Researcher: A phenylalanine on a target loop meets two binder helices at this site. The target is large ribosomal subunit protein bL27 from Dichelobacter nodosus, and the binder is a 92-residue minibinder.

Target sequence: MAHKKAGGSSRNGRDSKAKRLGIKRFGGELVSAGSILVRQRGTPFHAGENVGMGKDHTLFATATGKVSFSIRGAEKRRFVSVEEIQS

Starting binder: SKPEIMLNLIKEAAEVAKIQNDKEKVMSVIKEVLEEEGVSEEDIEYIIKGAKKLFDEGDYEQIFYSLMAYFAQESDDVAIDVLRSLLKKLLQ

This is the structural model for those sequences.
Amino acid sequence: MAHKKAGGSSRNGRDSKAKRLGIKRFGGELVSAGSILVRQRGTPFHAGENVGMGKDHTLFATATGKVSFSIRGAEKRRFVSVEEIQS
Amino acid sequence: SKPEIMLNLIKEAAEVAKIQNDKEKVMSVIKEVLEEEGVSEEDIEYIIKGAKKLFDEGDYEQIFYSLMAYFAQESDDVAIDVLRSLLKKLLQ
Repeated sequence: MAHKKAGGSSRNGRDSKAKRLGIKRFGGELVSAGSILVRQRGTPFHAGENVGMGKDHTLFATATGKVSFSIRGAEKRRFVSVEEIQS
Repeated sequence: SKPEIMLNLIKEAAEVAKIQNDKEKVMSVIKEVLEEEGVSEEDIEYIIKGAKKLFDEGDYEQIFYSLMAYFAQESDDVAIDVLRSLLKKLLQ
């Protein structure tokens, strides 16, 4: 047992809801328009192509396609996009 | 900056995974790191399923972008630590 070897965040002092992550989709996953992609507070992720942002900063697909994550631009922002599928 | 560090780590890990072209090793490394971070078995199964698909499609960067996204919701520092651990284990 390697209890002393945990170098990341430790959870053994306080119960929390940190296990619930706001990402609902893995990259490459096919989603339909209206699908929720990310629930978040603030905007750690920004809306890329074919993605809209709701009032609560939830990111949702505006087209049917594959989910794609990226880091781009001069400010190195994190984006969630949907790559629209071809007919 | 932290997003720039993440981007560099993602690109490096993806290139290593591409060159090695060893699906079983890559999935084993991902699973090991997820277990070390205390991710539930349910989430591990979901993540590995998605990573296998992306590997088969040759989209190695999306594997590590998706892992970054999964952990960055907790904190940027955790995501960076995970990406570093993934790269280190891939290179072993």

Modeller: That residue is the target's F26. Every structure and binding outcome here is predicted by computation, and none is measured.

Researcher: With the starting binder as the baseline, what does S66G+Q73M do?

Modeller: Both sit in binder helix 4. S66 lies against target F26 and F69 and hydrogen-bonds to the G27 backbone, while Q73 touches target I23. Predicted binding is greatly reduced. Glycine loses the hydrogen bond and most of the packing, while methionine adds target V38 and F45. The loss at 66 may dominate, though this pair cannot establish that.

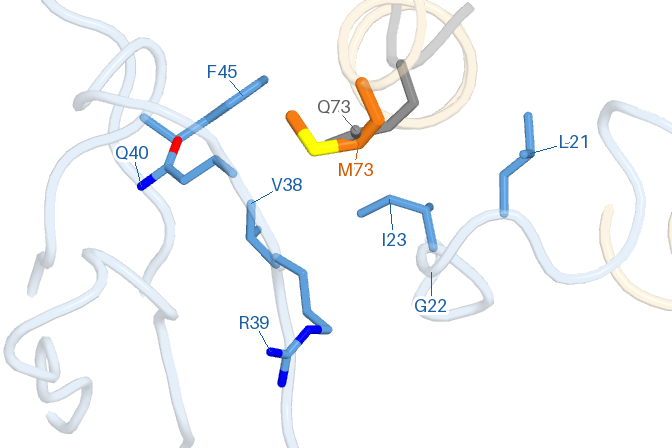
Q73M near target I23, V38 and F45, with the old side chain gray, the new one orange and target residues blue. Dashes in these pictures mark polar contacts in a single prediction; the text follows the consensus of the predictions, so the two can differ.

Researcher: What about A69M?

Modeller: A69, in helix 4, rests on target F45 and F69. Predicted binding is essentially unchanged, so alanine stays. Methionine also reaches target I23, V38 and V80, but binder Y46 and M68 lose contacts, which may offset the gain.

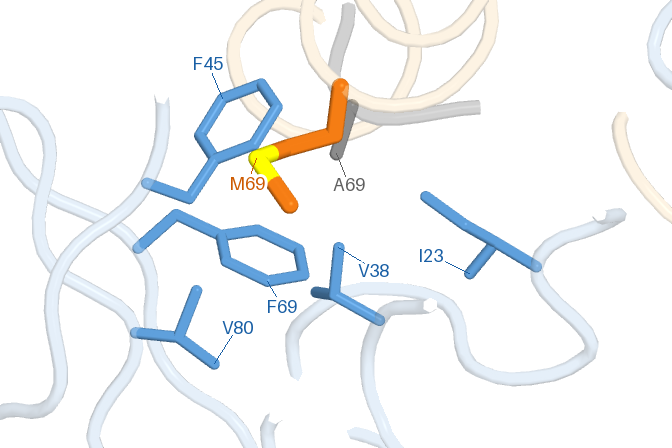
A69M among target I23, V38, F45, F69 and V80.

Researcher: And P3E, in helix 1?

Modeller: P3 touches target K76. This mutant is predicted to bind more tightly and becomes the baseline. Glutamate keeps that contact and forms a salt bridge with target R78, so its negative charge probably suits this basic patch.

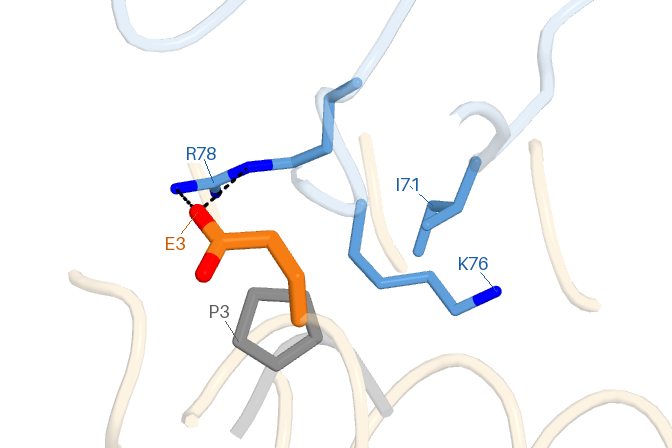
P3E beside target I71, K76 and R78.

Researcher: How does G50V+S66F fare?

Modeller: G50, in helix 3, only grazes target F26, and S66 holds its hydrogen bond to target G27. The pair is predicted to be strongly deleterious and is dropped. The binder shifts, valine just brushes G27, and phenylalanine touches F26 without the hydrogen bond. A large ring may not fit where serine does.

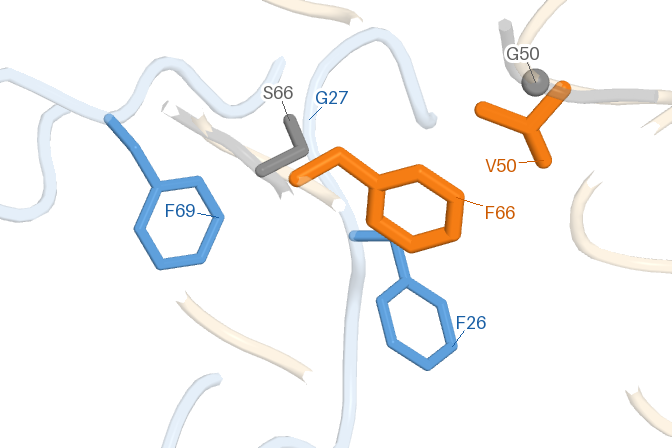
G50V+S66F with target F26, G27 and F69.

Researcher: What happens with Y70R+E74Q?

Modeller: Both are in helix 4, where Y70 leans on target K24 and E74 has no lasting target contact. Predicted binding is slightly improved, and both replacements join the baseline. Arginine only skims target I23, glutamine makes no stable contact, and binder M68 loses some packing. The contacts do not explain this small gain.

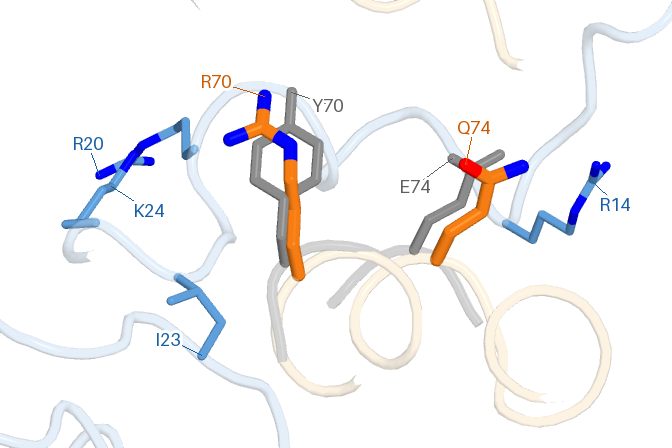
Y70R+E74Q with target R14, R20, I23 and K24.

Researcher: What of E3P+Y65L?

Modeller: E3 pairs with target R78. Y65, in helix 4, lies along target strand residues F69, S70 and I71 and hydrogen-bonds to the I71 backbone. The combination is predicted to be about neutral, so the baseline stands. The salt bridge and hydrogen bond go, but leucine covers the same strand residues and binder M68 regains R78. Packing may matter more at 65 than the hydrogen bond does.

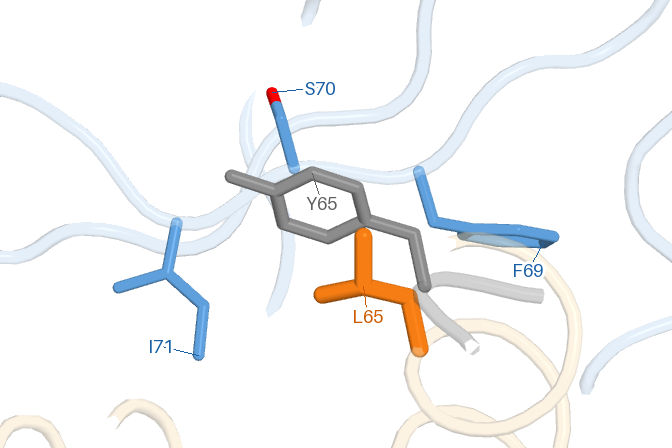
Y65L against target F69, S70 and I71.

Researcher: And S66M alone?

Modeller: S66 still touches target F26 and F69 and bonds to the G27 backbone. The mutant is predicted to bind far more weakly, and serine stays. Methionine retains only F26, the binder moves, and binder Y46 loses its hydrogen bond to the F26 backbone. Glycine, phenylalanine and methionine all lose the G27 bond, which suggests that this position needs a small side chain with a hydroxyl.

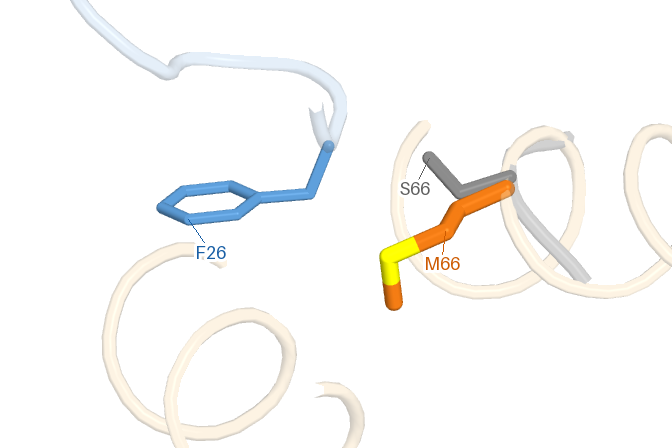
S66M beside target F26, with the old binder laid onto the new pose.

Researcher: What does G50Q+Q73M give?

Modeller: G50 has only a glancing contact with target F26, and Q73 rests on target I23. Predicted binding is improved, making this the baseline. Q50 now lies against F26, and M73 spreads across target G22, I23, V38, Q40 and F45. A flexible, nonpolar side chain plausibly suits that largely hydrophobic patch, though either replacement could supply the gain. Since Q73M is accommodated here, S66G looks the likelier cause of the earlier loss.

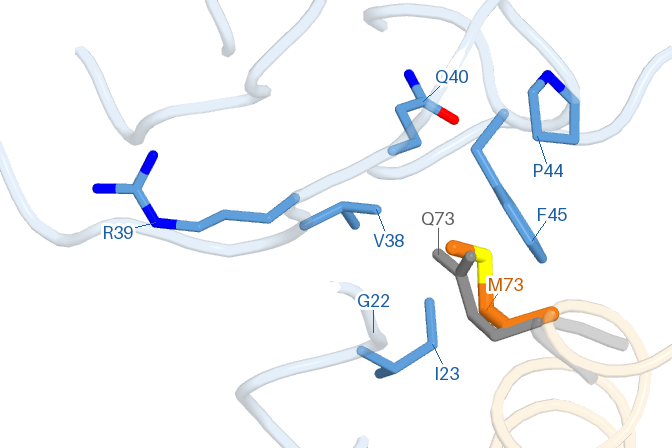
Q73M among target G22, I23, V38, Q40 and F45.

Researcher: How about Q50I+L67G?

Modeller: Q50 and L67 both touch target F26, from helices 3 and 4 respectively. Predicted binding is sharply reduced, and neither replacement is kept. Isoleucine still reaches F26 and adds target E29, but glycine loses contact, and binder Y46 no longer bonds to the F26 backbone. Removing leucine probably strips packing from the ring, and glycine may loosen the helix, although isoleucine could share the blame.

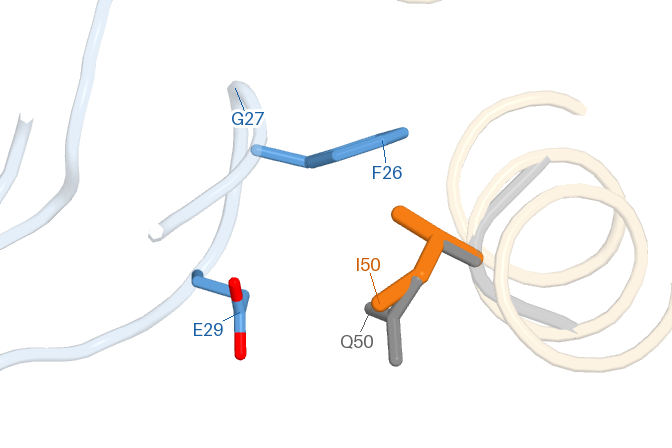
Q50I near target F26, G27 and E29, with the old binder laid onto the new pose.

Researcher: What does M73L do?

Modeller: M73 spans target G22, I23, V38, Q40 and F45. The replacement is predicted to be deleterious, so methionine remains. Leucine picks up target P44 but gives up V38 and Q40. Hydrophobicity alone seems insufficient, and methionine's longer, unbranched chain probably fits better.

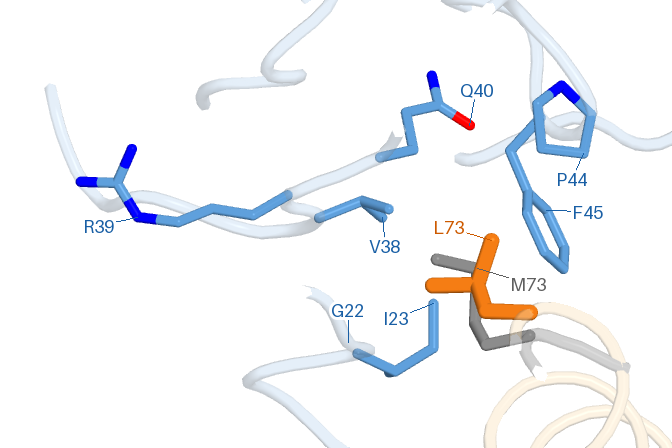
M73L with target I23, V38, Q40, P44 and F45.

Researcher: And Y46V+Y65I?

Modeller: Y46, in helix 3, touches target F26 and E29, hydrogen-bonding to the F26 backbone and to E29. Y65 covers target F69, S70 and I71. This mutant is predicted to bind more weakly and is set aside. Isoleucine keeps the strand contacts, as leucine does, whereas valine has no steady hold on the target. Losing tyrosine's reach and hydroxyl at 46 is the likelier cause, though it is not isolated.

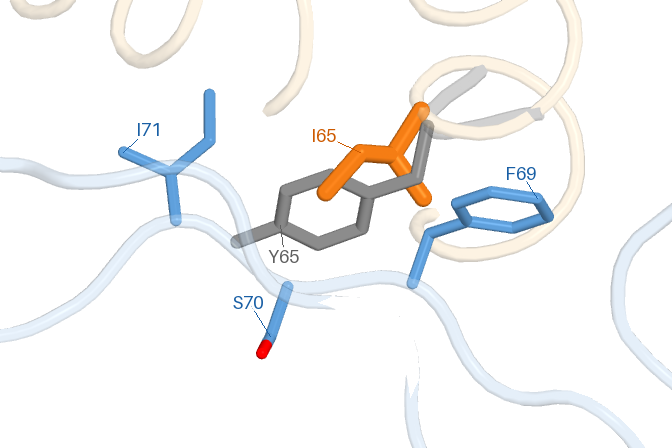
Y65I against target F69, S70 and I71.

Researcher: What comes of E3P+I10T?

Modeller: In helix 1, E3 contacts target K76 and R78, and I10 just brushes target I71. Predicted binding is about unchanged, and the baseline holds. Proline keeps only K76, and threonine has no lasting contact. Both mutants that restore proline lose the salt bridge without a clear cost, so its earlier benefit may depend on the surrounding sequence.

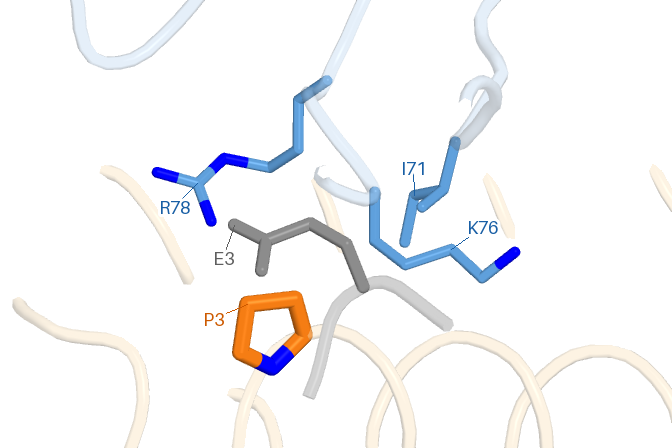
E3P beside target I71, K76 and R78.

Researcher: How does Q50N+R70Y compare?

Modeller: Q50 lies on target F26, while R70 hardly meets target I23. The pair is predicted to be roughly neutral and is not carried forward. Asparagine keeps the F26 contact, and tyrosine settles against I23 as binder M73 loses it. These exchanges may roughly balance.

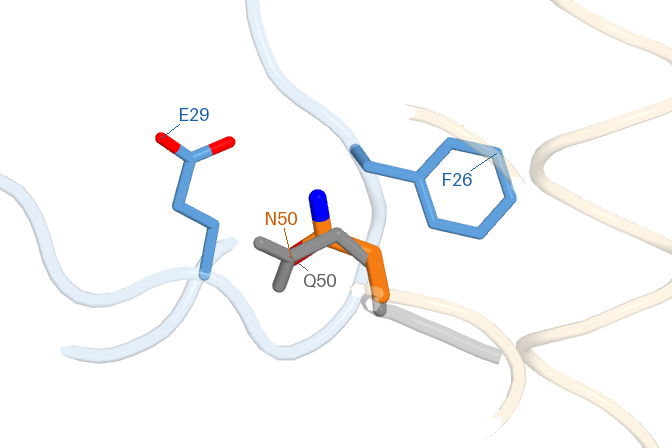
Q50N near target F26 and E29.

Researcher: What about I10M+M73K?

Modeller: I10 grazes target I71, and M73 occupies the patch around target I23, V38 and F45. Binding is predicted to be much weaker, so the baseline stays. M10 now rests on I71. K73 keeps V38 and F45 but loses I23 and sits close to the like charge of target K19, while binder E57 loses its salt bridge to target K66. Repulsion and the cost of placing a charge on a nonpolar patch are likely reasons, though I10M may contribute.

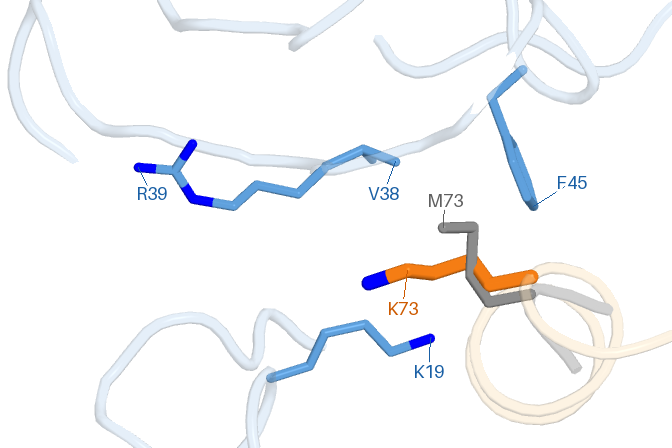
M73K near target K19, V38, R39 and F45, with the old binder laid onto the new pose.

Researcher: Which design is best overall?

Modeller: It carries P3E+G50Q+Y70R+Q73M+E74Q. Its predicted binding is greatly improved over the start, and its interface is modelled with confidence.

Final binder: SKEEIMLNLIKEAAEVAKIQNDKEKVMSVIKEVLEEEGVSEEDIEYIIKQAKKLFDEGDYEQIFYSLMARFAMQSDDVAIDVLRSLLKKLLQ

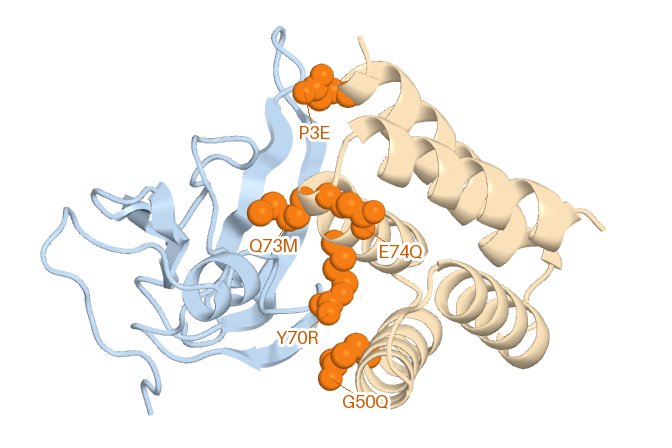
The final complex, with the target pale blue, the binder pale orange and side chains that differ from the start as orange spheres.

Researcher: So what does this target want from a binder?

Modeller: The predictions favor surrounding target F26 with binder Y46, I47, L54 and L67, with glutamine or asparagine at 50, while Y46 and S66 hydrogen-bond to the loop's backbone. Serine at 66 is the clearest preference. They also favor methionine at 73, reaching across target I23, V38 and F45, while alanine is enough at 69.

Along the target strand from F69 to I71, binder position 65 appears to accept tyrosine or leucine, and Q62 bonds to the backbone. Acidic binder residues meet the basic patches, E57 at target K66 and E3 and D76 at target R78, although E3 seems dispensable in some settings and the other two are never varied.

The predictions argue against bulk at 66 and leucine at 73. With less certainty, because those replacements come in pairs, they also disfavor glycine at 66 or 67, a short side chain at 46 and a positive charge at 73.